Scientist: The target is a tRNA-uridine aminocarboxypropyltransferase from Planctomycetaceae, or possibly one domain of it. Its site is a surface of loops, strands and helix, mixing hydrophobic patches with acidic side chains. The starting design is an 82-residue minibinder.

Target: MSVSHPPTIIVVHPKERKSKCTVQSLRTREDFVFWKFPRKEPDKLTNYVRLGMGGPQISSADAESGLLVLDGTWRLAEKMEPAFEELPVRSLPAWETAYPRVSKQFDDPDSGLATIEAIFIAYQLMGYETEGLLEGYYWADEFLEKNRDQLS

Starting design: QEFKFPSKEDKEIYEALMKLTERVMAQKPPEEVRKEFFNYILSILFELLRETDDKDEKEFLRFLIKEMRRLARKYLGHFFWR

Computed backbone of the complex, before any changes:
């Protein structure tokens, strides 16, 4: 059975568009805590790592750590990052997104993973239970199919 | 608008990092190599940021991190989590 782990903290920028938020369904889960930026509770961040580029790839060695995720567009996540810069960073391998980004709006270019996809990959690599994690994600089946070679 | 560097040495470090990045990317390395390059540089910058208490050095490191992320978005495209 999976090892019990600290809750995953999702930090949400107040300007984040609801139509681009892929983690809304997680708000009902007890293993997820949502902070509306600039909310930060430093005493709750003991032994947490932050998901992002600029650190070792996340792995089962991180299984006892809590995970912090900045949810927002590139620009919004960049604005939140300084508030969490003390946390060690853990990176993801290059899995393929299934999230469609059909908009060509200049101020919201995003070609990477959706936040829910990033959390799923992190959980897979940490050895966390992923059952039900993608239930609210419309593109879950396409995401899993595109990355089937990584799921073995 | 240019960042106001705390020292000439910091400006030289920035320029060297930008030149190194340009030289590496001009070789058109495979996706895995590009990802590892940015991940490595950013990991060093974040570690330095956590180790320093100097306000000017923290602001310089934050500027470098922001610049490296801008370049990572340019050279990694859709295989990238921020």

How do they meet?

Colleague: The binder's second helix lies along the target's M53–G55 loop, its third helix faces target E78, E81 and E85, and its C-terminal tail puts W81 among hydrophobic target residues. Every structure here is modeled, and every verdict on binding is a prediction from that model, never a measurement. Substitutions are all in the binder, and each design is compared with the template, the best one so far.

Scientist: What does N39L+L42Q+R73E do, across the second and third helices?

Colleague: Predicted binding is greatly reduced, and no reliable pose emerges. In the template, binder N39 hydrogen-bonds to the backbone of target G54 and G55, L42 rests on target M53, and R73 pairs with target E78. Leucine cannot make those hydrogen bonds, glutamine is less hydrophobic and glutamate may repel E78, so any could be responsible.

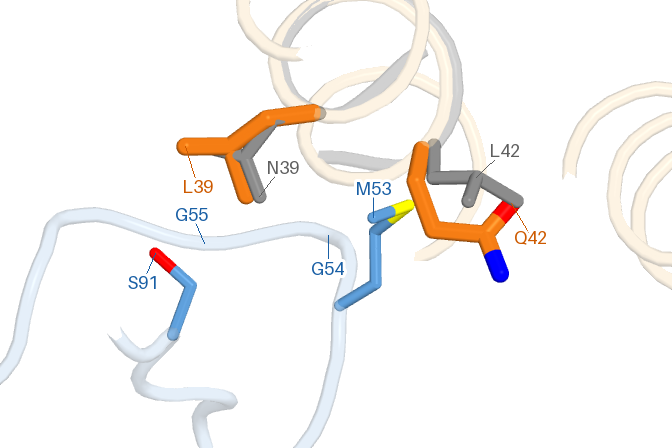
N39L and L42Q near target M53, G54 and G55, with old side chains in gray, new ones in orange and target residues in blue. Only one of the repeated predictions is pictured each time, with dashes for its possible hydrogen bonds; the description keeps to bonds found in a majority of the models.

Scientist: And L76G+W81E+R82L, in the tail?

Colleague: Predicted affinity is lower, with the binder's position uncertain. Binder W81 nestles among target L51, V69, L92 and L113, probably a poor home for a charged glutamate. The design also removes the side chain with which L76 touches target M53, and the one with which R82 hydrogen-bonds to the target's G72 backbone.

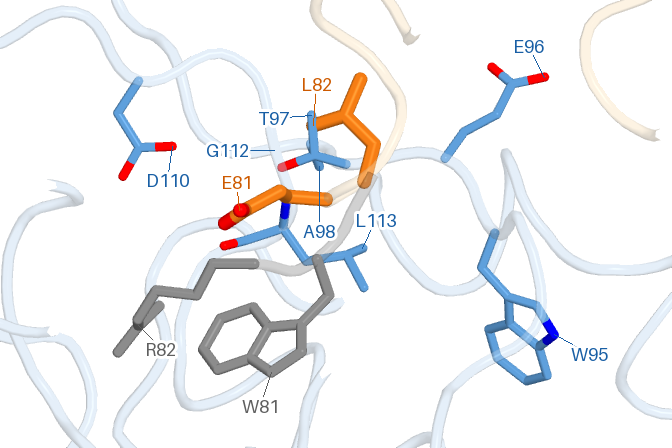
R82L and W81E, with target W95, E96 and L113.

Scientist: How about N39T+R50F+H78L?

Colleague: The calculation strongly disfavors it and cannot settle on a pose. Threonine is polar but may be too short to reach the target backbone as N39 does. Binder R50 lies against target E86 and H78 against target S111, polar neighbors that seem to offer little to phenylalanine or leucine.

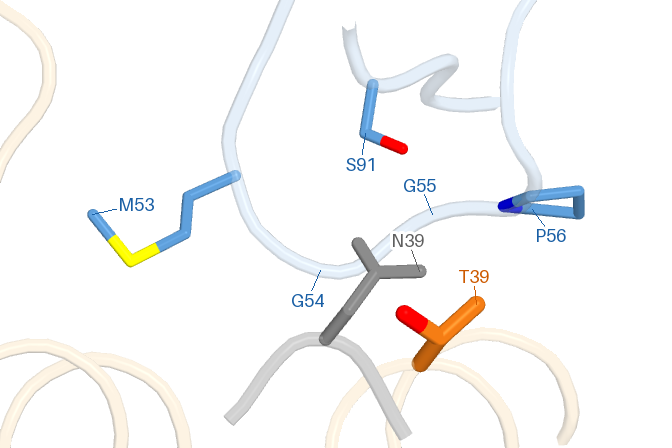
N39T beside target M53, G54 and G55.

Scientist: L49F+K58E changes both helices. What happens?

Colleague: Predicted binding is reduced. Both binder positions face target E85, L49 by packing and K58 through a salt bridge. Reversing that charge could introduce repulsion, and the ring could crowd the spot, but there is no dependable pose to check.

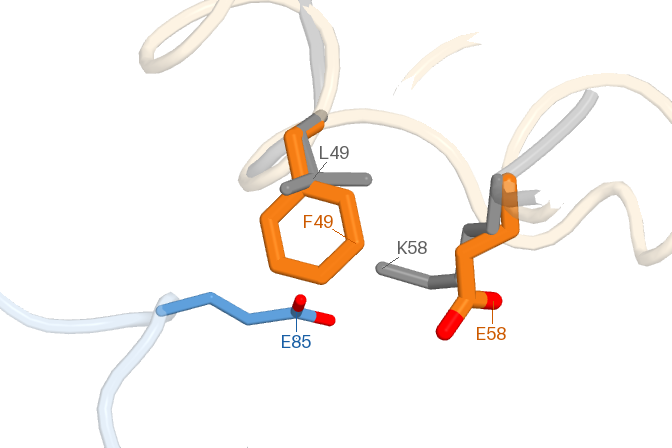
L49F and K58E around target E85.

Scientist: What about F79R+W81H in the tail?

Colleague: It is disfavored by the calculation, which leaves the docking unresolved. Binder F79 covers target A94, and arginine brings charge to that nonpolar contact. Histidine keeps a ring at 81, but a smaller, more polar one that probably fills the hydrophobic pocket less well.

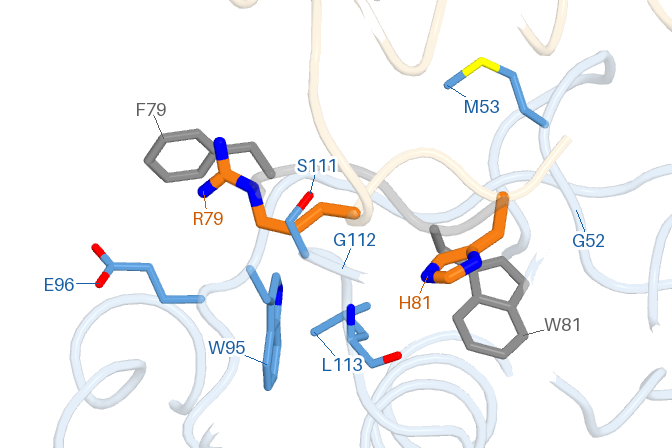
W81H and F79R, with target G52, M53, W95 and L113.

Scientist: And replacing arginines, with R50A+R62F+R82M?

Colleague: Predicted affinity is much lower, and no convincing complex forms. The replacements can supply neither R62's salt bridge to target E85 nor R82's hydrogen bond to the target backbone, and alanine has little reach toward target E86. Losing positive charge opposite an acidic surface is a plausible cause.

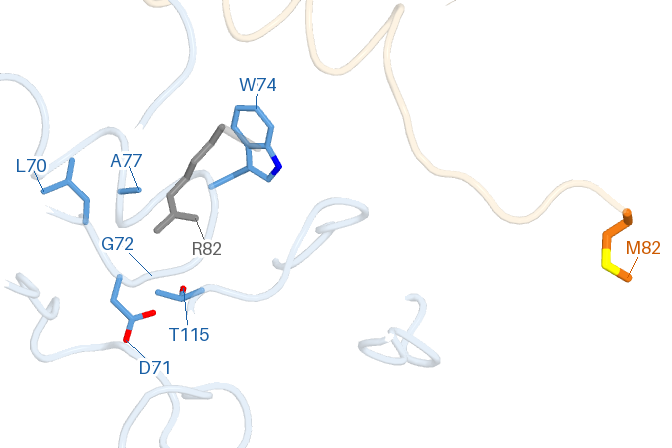
R82M near target L70, G72 and W74.

Scientist: What comes of F38Y+R50K, in the second helix?

Colleague: Predicted binding is sharply reduced, with no trustworthy pose. Binder F38 only grazes target M53, and lysine keeps the charge that R50 holds beside target E86. The template's contacts don't explain so large an effect from such conservative substitutions.

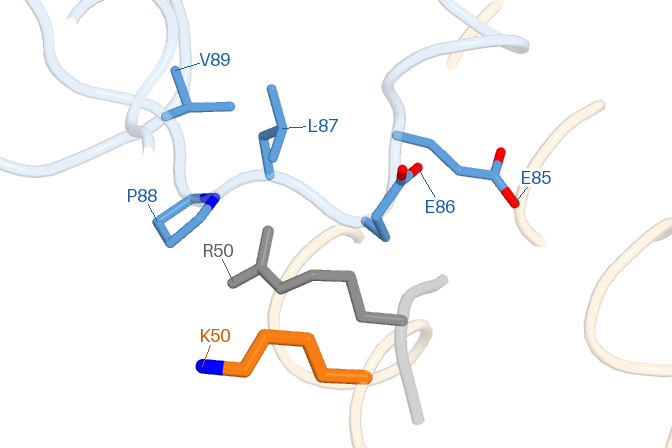
R50K beside target E85, E86 and L87.

Scientist: How does L42E+R73D+F79Y fare?

Colleague: It is heavily disfavored by the calculation, and its placement is unclear. Judging from the template, one acid replaces the leucine on target M53 and another replaces the arginine paired with target E78. Both look like chemical mismatches, and the tyrosine by target A94 cannot be judged apart from them.

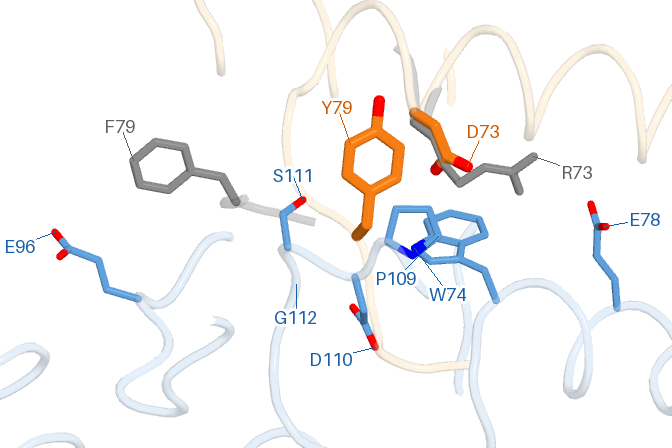
F79Y and R73D, with target W74, E78 and S111.

Scientist: Now R69E+F80T+R82Y, in the third helix and tail?

Colleague: Predicted binding is essentially unchanged, though the pose differs. Binder residue 69 trades a salt bridge with target E81 for contact with target M53, while residue 80 moves from M53 to E81. Y82 leaves target G72 and W74 to lie against L51, M53, L92 and L113, hydrogen-bonding to the L92 backbone. That packing may offset the losses. The template stays.

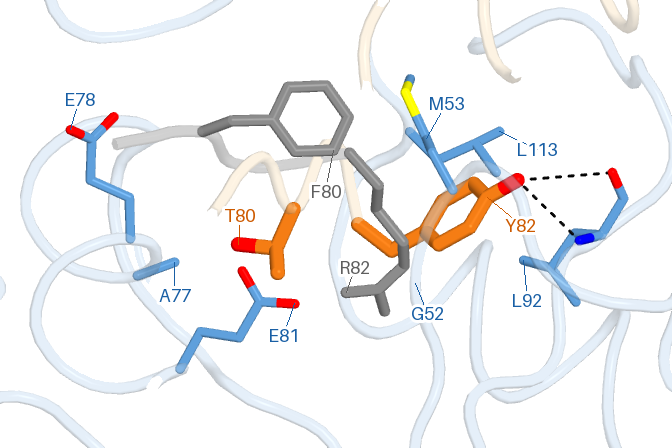
R82Y and F80T, with target M53, E81, L92 and L113.

Scientist: What does K35M+W81Q give?

Colleague: Lower predicted affinity, without a well-defined pose. Methionine cannot reproduce binder K35's hydrogen bond to the backbone of target L92, and glutamine offers far less nonpolar surface than tryptophan. Each design replacing W81 so far is disfavored, which suggests it matters, although none changes it alone.

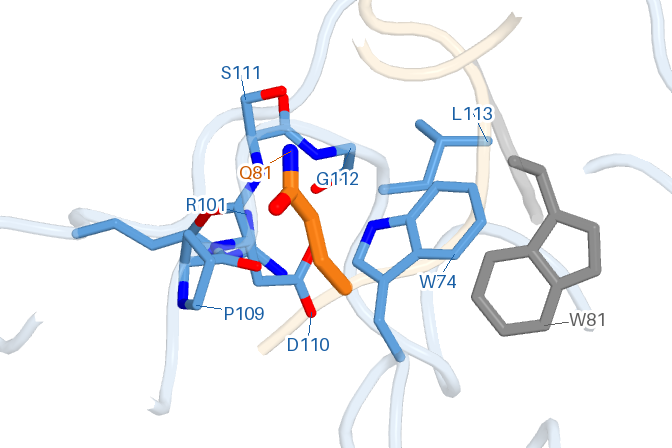
W81Q, with target W74, S111 and L113.

Scientist: And K35F+G77T+F79Y, in the second helix and tail?

Colleague: Predicted binding is greatly improved, and this becomes the template. Binder residue 35 gives up its hydrogen bond to target L92 and lays a ring on target M53. Y79 covers target P93 as well as A94, while T77 only brushes target G112. Binder R50 also gains hydrogen bonds to the backbone of target E85 and L87, despite coming near the target's own R50. Broader nonpolar packing may help, but no single substitution can take the credit.

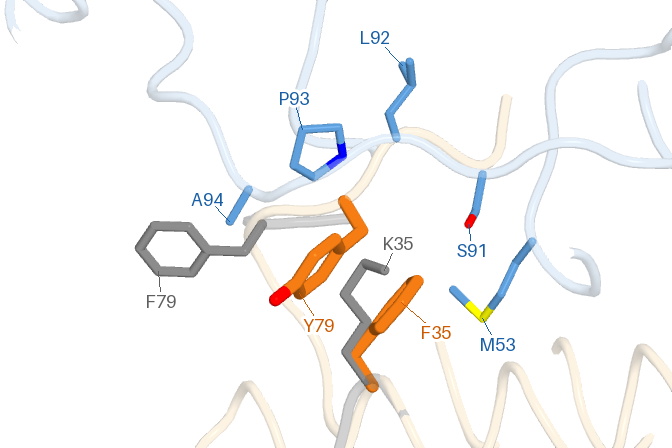
F79Y and K35F, with target M53, P93 and A94.

Scientist: On that template, what does L42I+R82F do?

Colleague: Predicted affinity is higher, so both substitutions are carried forward. Binder I42 keeps target M53 and adds G54. F82 exchanges arginine's hydrogen bond to target G72 for packing against target L70, W74, A77, E78 and E81. Even glutamates have nonpolar stems on which a ring can rest. These gains apparently outweigh binder F46 losing target G54 and binder L76 losing M53.

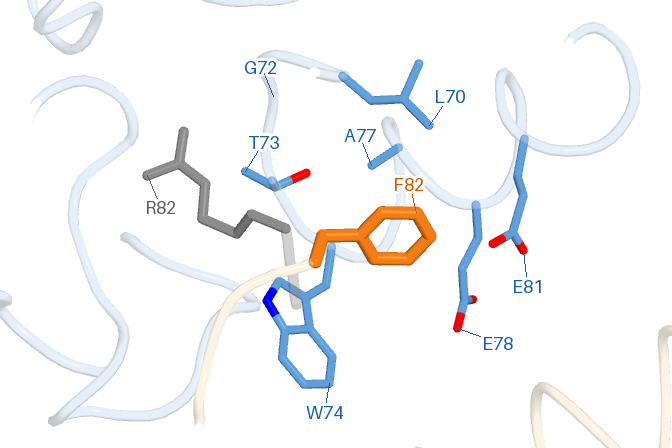
R82F among target L70, W74, A77, E78 and E81.

Scientist: What about R69Y+T77L?

Colleague: The calculation disfavors it. Binder R69 lies on target W74 and forms salt bridges with E78 and E81, whereas tyrosine merely touches E78. L77 keeps the backbone hydrogen bond to target S111, but binder R50 loses its hydrogen bonds. The missing polar contacts probably cost more than the packing regained by binder F46 and L76 is worth.

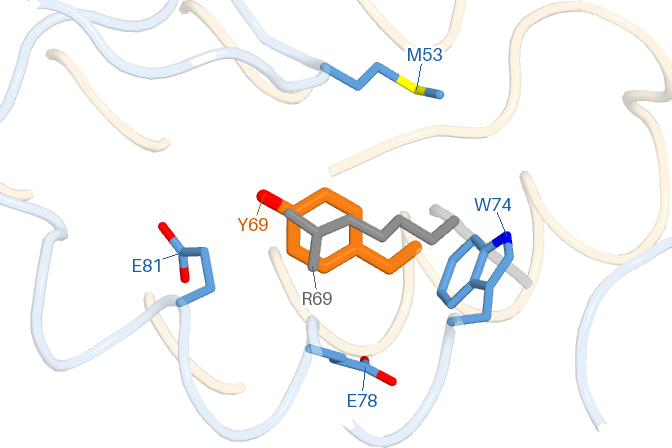
R69Y near target W74, E78 and E81.

Scientist: And N39H+L49A+F80Y?

Colleague: Predicted binding is reduced a great deal, and the model gives no credible pose. Histidine may not fit where N39 meets the target's glycines, and alanine shortens the side chain resting on target E85. Tyrosine adds a hydroxyl where F80 now sits against target W74 and S111. Their effects cannot be separated.

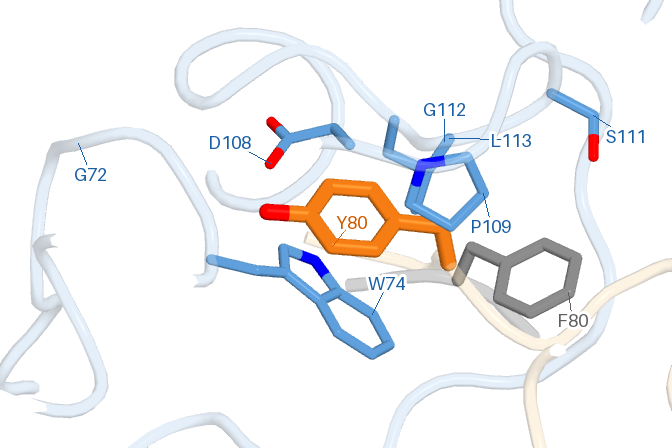
F80Y, with target W74, S111 and L113.

Scientist: What happens with F38H+T77S?

Colleague: Predicted affinity is lower. Binder residue 38 skims target M53 either way, but S77 has no lasting contact where T77's backbone bonds to target S111. Binder H78 loses its hydrogen bond to target E96, Y79 leaves target P93, and R69 loses target E78. Threonine's branched side chain may help hold the tail in shape.

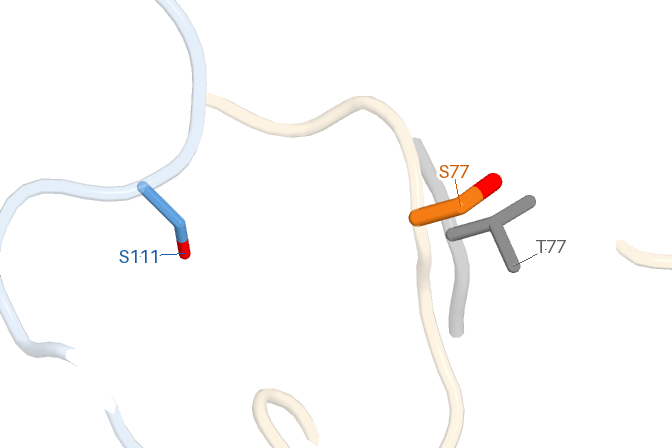
T77S beside target S111.

Scientist: How about T77V+F82Y, both in the tail?

Colleague: Predicted binding is reduced. Valine has threonine's shape without its hydroxyl, yet the backbone bond to target S111 disappears, as does binder H78's bond to target E96. Branching alone may therefore not suffice. Y82 also keeps only target W74 and A77 from phenylalanine's contacts, so either substitution could be the cause.

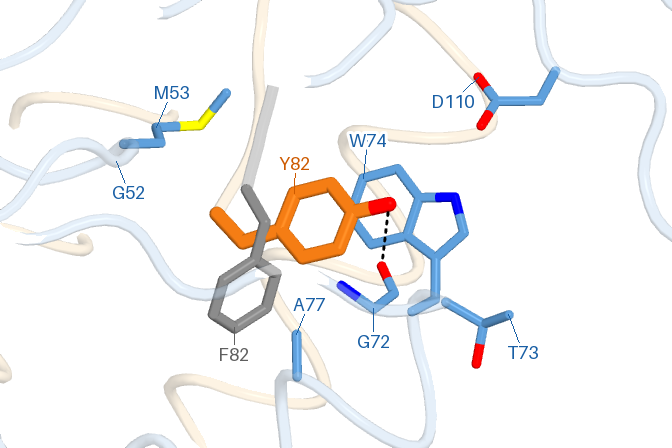
F82Y near target W74 and A77.

Scientist: And N39D+L49Q+R69K, in the helices?

Colleague: Predicted affinity is far lower. Binder D39 keeps a hydrogen bond to target G54 but loses G55 and the packing on that loop. Q49 hardly reaches target E85, and K69 pairs with target E81 while losing E78 and W74. Binder R50 also loses its bond to E85. Similar side chains seem to preserve only part of each role.

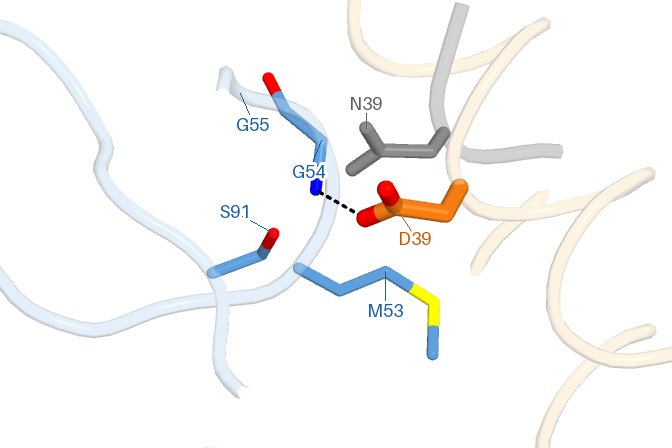
N39D beside target M53, G54 and G55.

Scientist: What does F80L+F82Y do in the tail?

Colleague: Predicted binding is about the same, so the template stays. Binder L80 loses target W74, keeps S111 and gains a backbone hydrogen bond with L113. Y82 loses target L70 but retains the other packing and hydrogen-bonds to target E78 and E81, while binder W81 gains target L51, V69 and T115. Tyrosine thus appears tolerable at 82, though extra contacts need not raise predicted affinity.

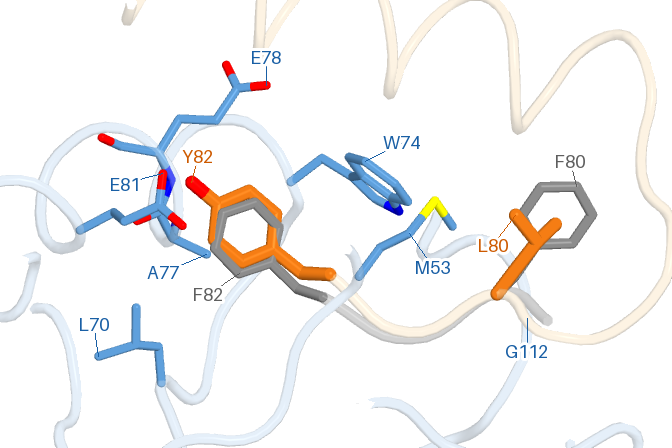
F82Y and F80L, with target W74, E78 and E81.

Scientist: Which design is best overall?

Colleague: The one carrying K35F+L42I+G77T+F79Y+R82F. Its predicted binding is greatly improved over the start, and its interface is modeled with confidence.

Final design: QEFKFPSKEDKEIYEALMKLTERVMAQKPPEEVRFEFFNYIISILFELLRETDDKDEKEFLRFLIKEMRRLARKYLTHYFWF

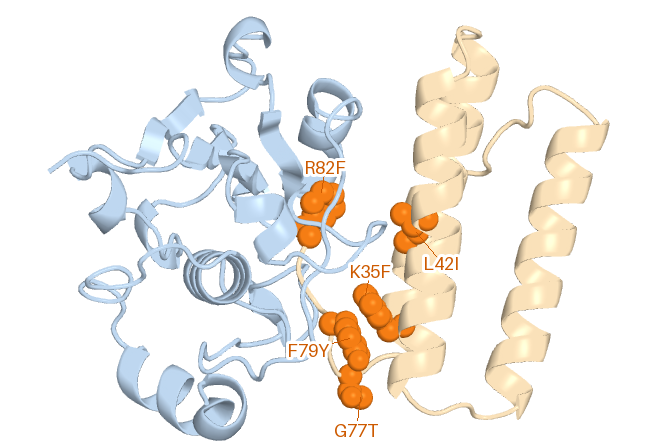
The final complex, with the target in pale blue, the binder in pale orange and side chains that differ from the start as orange spheres.

Scientist: So what does this target want from a binder?

Colleague: The predictions favor hydrophobic side chains around target M53, as with binder F35 and I42, and asparagine at 39 to hydrogen-bond to the target's glycine loop. They favor keeping binder F46 and L49 against target V89 and E85 respectively. Arginines suit the acidic stretch: binder R62 pairs with target E85, R69 bridges E78 and E81, and R50 reaches the backbone of E85 and L87.

In the binder's tail, they favor threonine at 77, tyrosine at 79 over target P93 and A94, and an aromatic ring at 82 against target W74 and A77. Position 80 appears to accept phenylalanine or leucine. W81 seems worth keeping, although in the final model it rests only on target G52.

The calculation generally disfavors acids facing the target's glutamates, polar side chains at 42 or 81, and replacing N39 or R50, even with close relatives. Because every substitution comes in a combination, these preferences remain inferences.